A leucine in a loop of the target stands out at this site, with binder side chains gathered around it. It belongs to a CHY zinc finger protein from Fructobacillus, and the sequence here may be a single domain of that protein.

Target: MSCVTMNKRFFGAKQVAMVGLDIGITGTCAHYHSDVDIAGLRCSRCEEYFACYQCHDALEDHHFVPMAKNSAEPAVLCGRCGQELTYQEYKTGACLNCLAPFNPRCEIHEDRYFC

Starting minibinder, 82 residues: QFYYLRLRPIGEPYLVGGNLLIPIQVTVLLKDGVRVTTGKALVRIDLKDKNRIAKIFFRDKNGNLREVRISWEEVFRKLAQQ

This is the structural model for those sequences.
Amino acid sequence: MSCVTMNKRFFGAKQVAMVGLDIGITGTCAHYHSDVDIAGLRCSRCEEYFACYQCHDALEDHHFVPMAKNSAEPAVLCGRCGQELTYQEYKTGACLNCLAPFNPRCEIHEDRYFC
Amino acid sequence: QFYYLRLRPIGEPYLVGGNLLIPIQVTVLLKDGVRVTTGKALVRIDLKDKNRIAKIFFRDKNGNLREVRISWEEVFRKLAQQ
């Protein structure tokens, strides 16, 4: 049985980070680790990006608070390149900066992340 | 939607969740645009879409998400022309 650890991965000039448990170099985590599980999700209360809602809920004293779908604020962080994206940009299917694809199966939990 | 559209592939297509994703460089003048935009873009083809309409996503010069819709046939014709 593996031991999981909390870590942060910083992007760019260390002004944007992804938080989670056993985060890989592309933003995978202990719960989701396919090569398309690269999106960090922003909790609107924390104003921080987490590798998934389970990572957030394990690390915080509250449940993940979703971002509004129509917000002009960034809601997703690309784990490959650190580009911040709005919900609409994320839903195109890939990062518009590095063109890495996002996991289409995230729609199963979309209501946890977006409202 | 556009006066001018050119597509150049810049990476291998991905098949993800029933969507064919094609990394391209787009050159486009939208009908509501002032200047030609050249940049990275994503072609998305939903393989279950019975209308066979592809979507091309890119950020314009102001950083705003833009979407161009064209037929599958037209996308592949333009990709072959480079």

Every structure and binding verdict here comes from computation, with nothing measured.

That leucine is target L99, and binder I10, P23 and K40 rest against it. Other binder residues meet target P101 and P104, or a helical stretch around target E89 and T92. Every replacement is made in the binder, and each trial is compared with the baseline, the best design so far.

What happens when A41R and F57N put a long, charged side chain in strand 5 and a small amide in strand 6?

Result: The variant comes out far behind in the prediction. In the baseline, A41 only grazes target L99, while F57 lies against target T92. The variant cannot be placed reliably, so its contacts are unknown. Crowding by arginine and loss of the aromatic ring are both plausible causes.

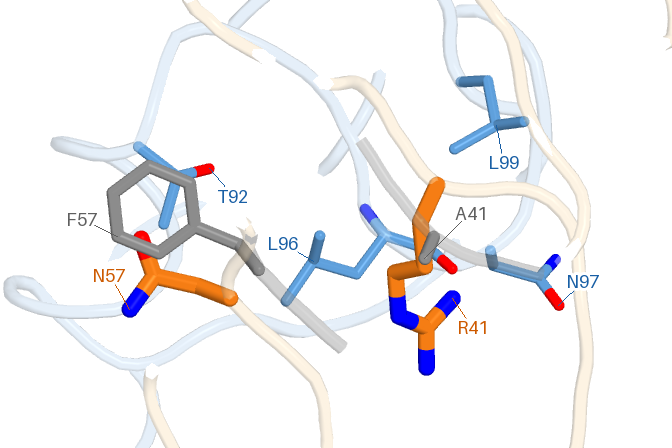
F57N and A41R are laid onto the earlier pose, with old side chains gray, new ones orange, and target T92, L96, N97 and L99 blue. These views use one predicted model apiece and draw its polar contacts as dashes; a bond that most other predictions lack is treated as absent in the text.

Does I10R, which brings a positive charge to a binder loop, make a difference?

Result: Predicted affinity is about the same, and the baseline keeps I10. Both side chains lean on target L99, so the carbon stretch of arginine can probably stand in for isoleucine.

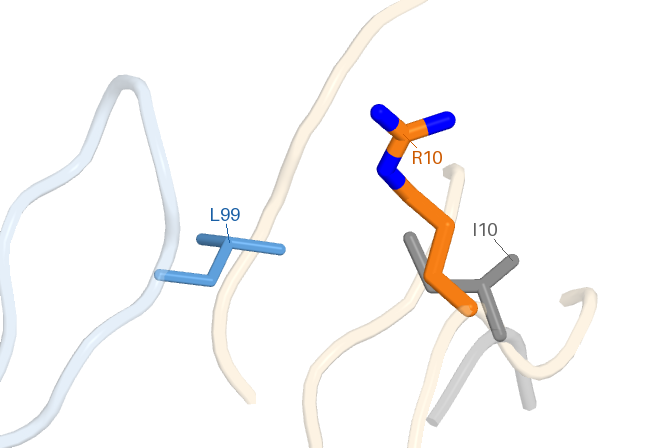
I10R is shown beside target L99.

How does the binder fare with G39P in a loop and R59K in strand 6?

Result: It is expected to be a stronger binder, and both replacements enter the baseline. R59 forms a salt bridge with target E89 and a hydrogen bond to the backbone of target E84. K59 gives up the hydrogen bond but keeps the bridge and settles against E89. Position 39 makes no lasting contact either way, though proline may stiffen its loop. The credit cannot be divided between them.

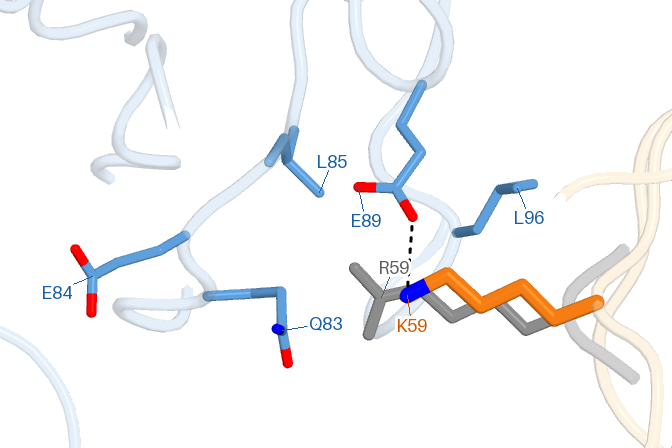
R59K appears with target Q83, E84, L85, E89 and L96.

What follows from I24V in strand 3 together with A80K in the binder's helix?

Result: Predicted affinity is lower, and neither is kept. Neither position holds a contact with the target before or after, so the contacts do not explain the decline.

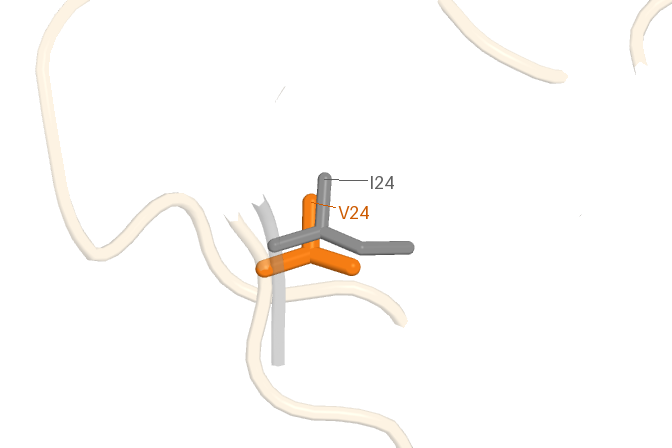
I24V is shown with no target residue near enough to draw.

What if Y14K and R44E place a positive charge in strand 2 and a negative one in strand 5?

Result: The pair is predicted to destabilize the complex greatly and is dropped. Y14 covers target P101, while R44 lies against target T92 and donates hydrogen bonds to the backbone of target K91 and T92. The variant has no trustworthy pose. Glutamate cannot donate those bonds, which makes it a suspect, although lysine may contribute.

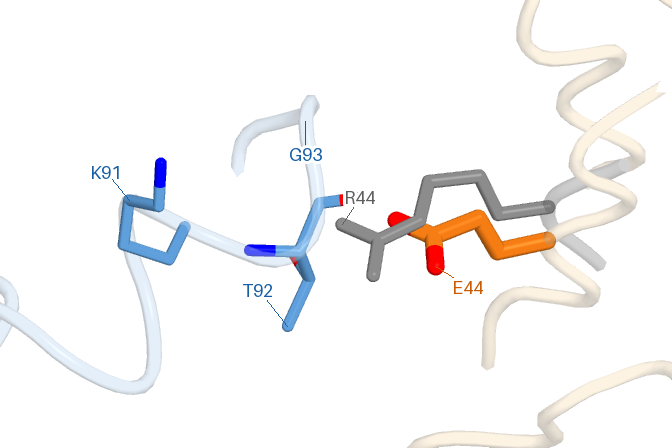
R44E is drawn with target K91, T92 and G93.

How does Y14R do on its own?

Result: It comes out ahead in the prediction and joins the baseline. Arginine preserves tyrosine's contact with target P101 and adds a salt bridge to target D35. Elsewhere, binder F57 gains contact with target L96. The long side chain seems to do two jobs, offering carbon to the proline and charge to the aspartate.

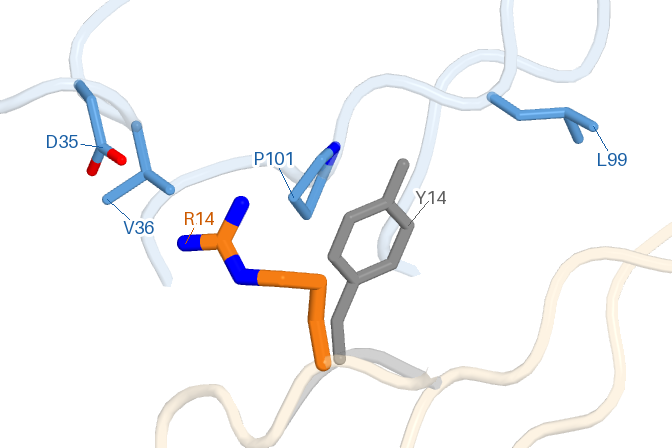
Y14R is shown among target D35, V36, L99 and P101.

What does a larger hydrophobic side chain do in strand 2, with V16F?

Result: The variant is expected to be a weaker binder, so V16 stays. Phenylalanine retains valine's contacts with target P101 and P104 and also reaches target V36. However, binder R14 loses its bridge to target D35, and binder K40 parts from target L99. The ring may cost more elsewhere than it gains locally.

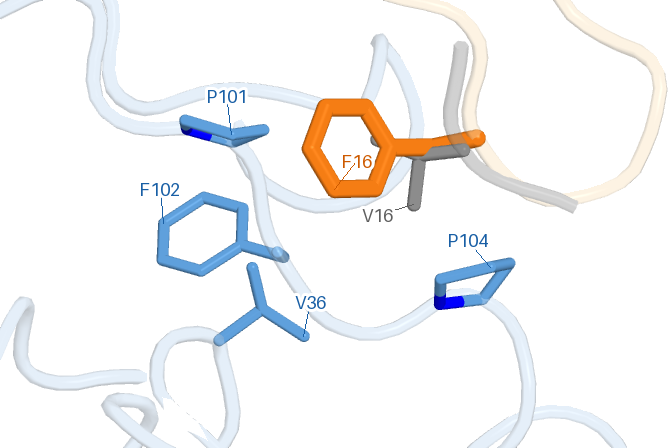
V16F appears with target V36, P101, F102 and P104.

What is the effect of reversing a charge in strand 6 with K59E?

Result: Predicted affinity is much lower, and lysine is retained. K59 pairs with target E89, so glutamate would set one negative charge near another. Repulsion is a reasonable inference, though the prediction yields no dependable arrangement in which to see it.

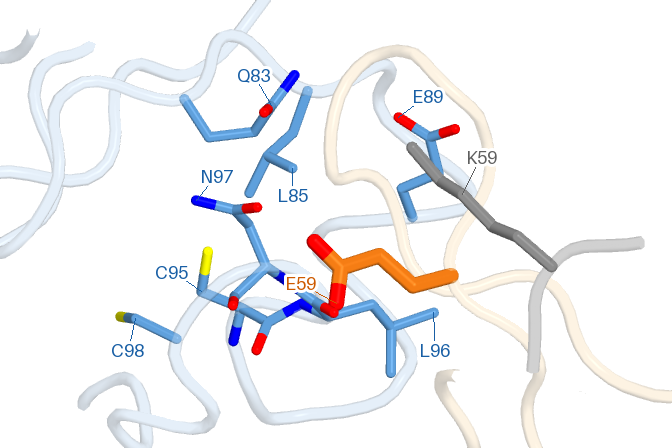
K59E is overlaid on the earlier pose, near target residues including L85, E89 and L96.

How does a small polar side chain compare with arginine when R44S is made alone?

Result: It falls far behind in the prediction, and R44 remains. The variant finds no convincing position on the target. Serine can donate a hydrogen bond, but it is probably too short to reach the backbone of target K91 and T92 or to cover T92 as arginine does.

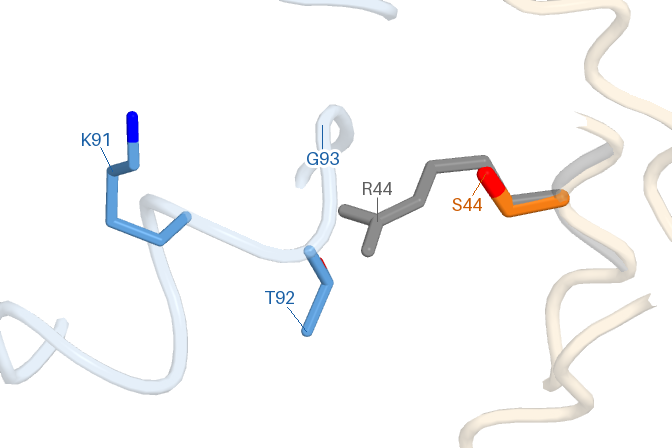
R44S is laid onto the earlier pose beside target K91, T92 and G93.

What comes of combining K40T in a loop with F58W in strand 6?

Result: A much weaker binder is expected, and the baseline stands. K40 hydrogen bonds to the backbone of target N97 and lies along target N97 and L99, whereas F58 only brushes target L96. The variant's placement is uncertain. Threonine may lack the reach, or tryptophan may be too bulky.

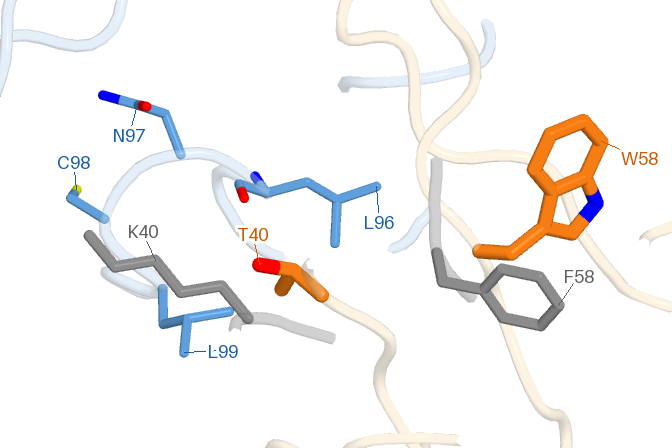
K40T and F58W are superimposed on the earlier pose with target L96, N97, C98 and L99.

What does the single replacement A41I do in strand 5?

Result: It is predicted to destabilize the complex severely, so alanine stays. A41 scarcely meets target L99, and with isoleucine no reliable complex emerges. Both larger residues tried here accompany steep declines, suggesting that there is little room, whether against the target or within the binder.

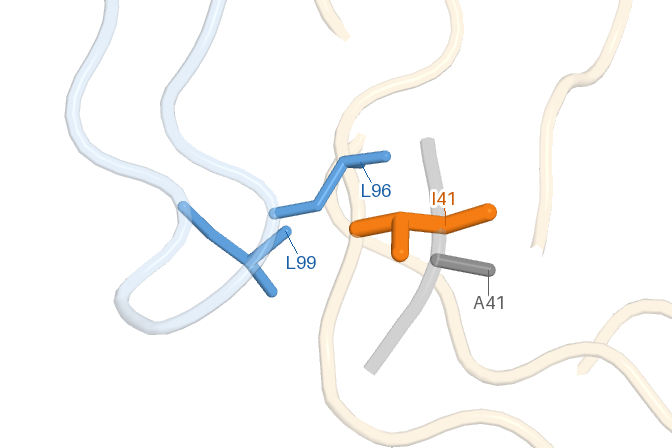
A41I is placed on the earlier pose next to target L96 and L99.

Where do G11M in a loop and R14W in strand 2 leave the design?

Result: Predicted affinity is higher, and both are carried forward. G11 has no regular contact, but methionine reaches target L99. Tryptophan stays on target P101 while giving up the salt bridge to target D35, and binder K40 loses touch with target L99. Added hydrophobic coverage may outweigh those losses, although neither replacement is tested alone.

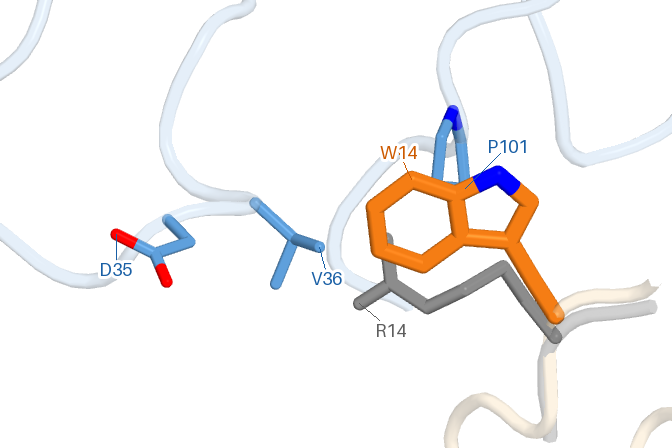
R14W is shown with target D35, V36 and P101.

How does this baseline respond to F58D in strand 6 and L65Y in strand 7?

Result: The variant comes out well behind in the prediction, by a large margin, and is set aside. F58 sits at the fringe of target L96, while L65 nestles against target Q88, E89 and T92. The new contacts cannot be trusted. Aspartate may disturb its strand, or tyrosine may fit poorly against the target helix.

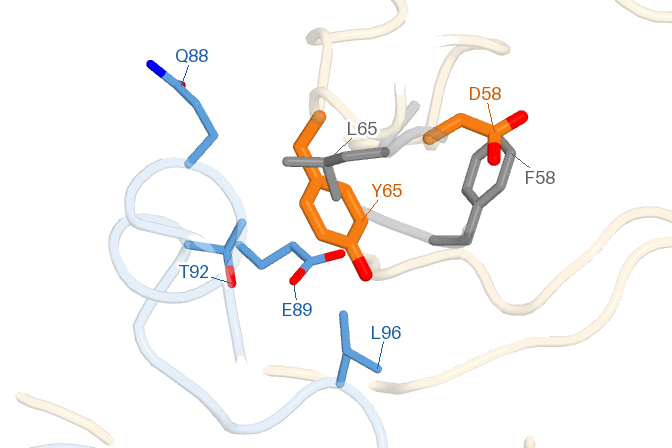
L65Y and F58D appear with target Q88, E89, T92 and L96.

What if K40L and L42R move a positive charge from the loop into strand 5?

Result: Predicted affinity is far lower, and neither is adopted. In the baseline, K40 hydrogen bonds to target N97, and L42 rests on target T92 and A94. No clear binding mode is found for the variant. A leucine side chain cannot supply that bond, and arginine may be awkward on so compact a patch.

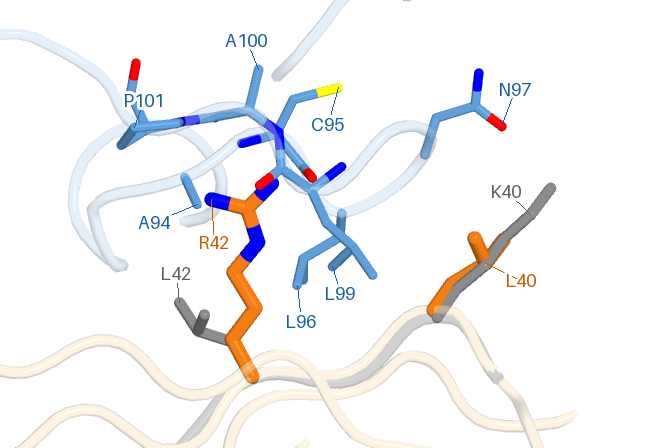
L42R and K40L are overlaid on the earlier pose, with target residues including A94, N97 and L99.

What happens when L21G and F57V shrink side chains in strands 3 and 6?

Result: The design is expected to be a far weaker binder and is not kept. The faint contact of L21 with target G93 and P101 disappears. V57 still meets target T92 but, unlike phenylalanine, misses target L96. Binder L42 also leaves target T92 and A94. Although W14 gains a hydrogen bond to the backbone of target L99 and V16 reaches target V36, these additions apparently cannot offset the lost packing.

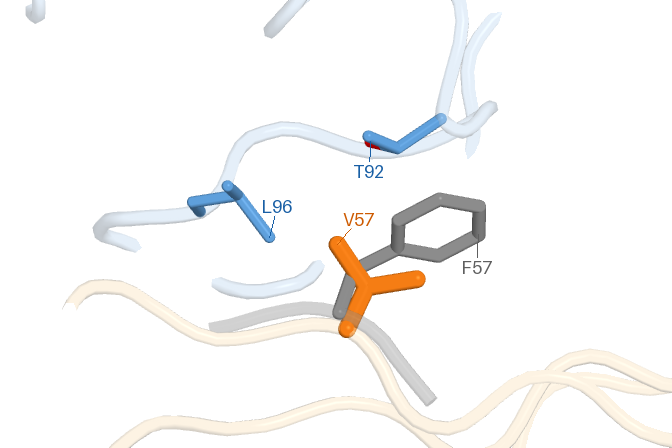
F57V is drawn beside target T92 and L96.

How do methionine and histidine compare with two long basic residues, in K40M and R44H?

Result: Together they are predicted to destabilize the complex sharply, leaving the baseline unchanged. M40 touches target L99 instead of hydrogen bonding to target N97. H44 keeps the backbone bond to target T92, but loses the bond to target K91 and the packing against T92. Binder V16 and P23 also slip off target P101 and L99, respectively. Weakened polar anchors may loosen the wider interface.

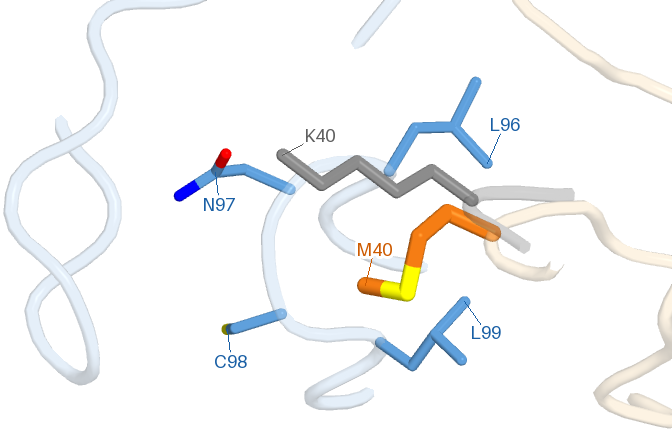
K40M is shown with target L96, N97, C98 and L99.

What does L65A, made alone in strand 7, do to the complex?

Result: Predicted affinity is much lower, so leucine stays. L65 spans target Q88, E89 and T92, and the alanine variant cannot be positioned with confidence. A methyl group is probably too small to cover the carbon-rich parts of those polar side chains.

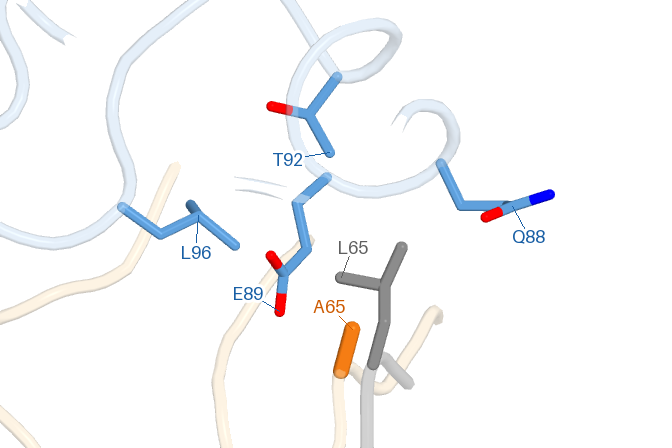
L65A is laid onto the earlier pose with target Q88, E89, T92 and L96.

What is the outcome of M11K together with K59R, which restores the starting arginine?

Result: The pair comes out far behind in the prediction and is discarded. M11 rests on target L99 and K59 bridges to target E89, but the variant has no credible pose. Arginine forms that bridge in the starting design, so suspicion leans toward the new charge at position 11, though this trial does not isolate it.

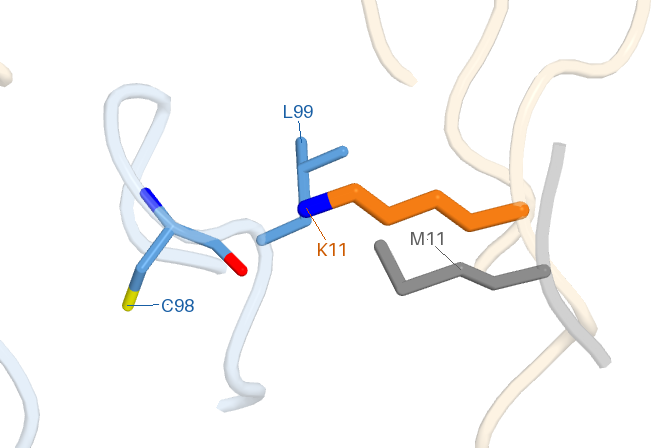
M11K is superimposed on the earlier pose near target C98 and L99.

The best design of the series carries G11M, Y14W, G39P and R59K relative to the start. It comes out far ahead of the start in the prediction, and its interface is modelled with confidence.

Final design: QFYYLRLRPIMEPWLVGGNLLIPIQVTVLLKDGVRVTTPKALVRIDLKDKNRIAKIFFKDKNGNLREVRISWEEVFRKLAQQ

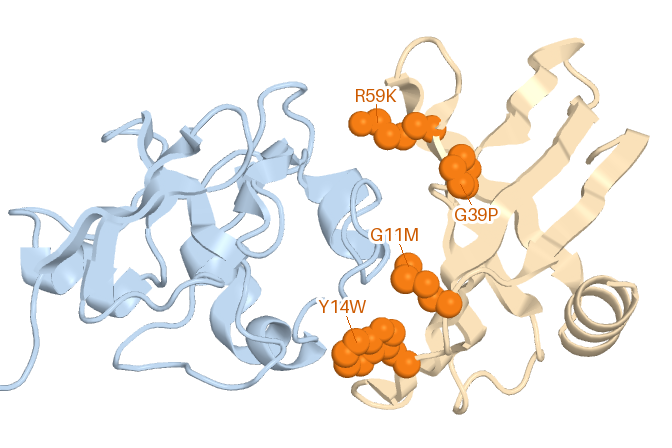
The whole final complex shows the target in pale blue and the binder in pale orange, with side chains that differ from the start as orange spheres.

What, then, does this target want from a binder? The predictions favor hydrophobic cover for its leucines and prolines: binder I10, M11 and P23 around target L99, binder W14 on target P101, and binder V16 across target P101 and P104. Arginine is also accommodated at binder positions 10 and 14. Around target T92, they favor substantial nonpolar side chains, supplied by binder L42, F57 and L65.

They also favor long, positively charged side chains as polar anchors: binder K40 for target N97, binder R44 for the backbone of target K91 and T92, and binder K59 for target E89.

Single replacements in the binder argue against extra bulk at 16 or 41, a short side chain at 44 or 65, and a negative charge at 59. Paired replacements suggest, less certainly, avoiding lysine at 11 and leaving L21, K40, L42, F57 and F58 intact.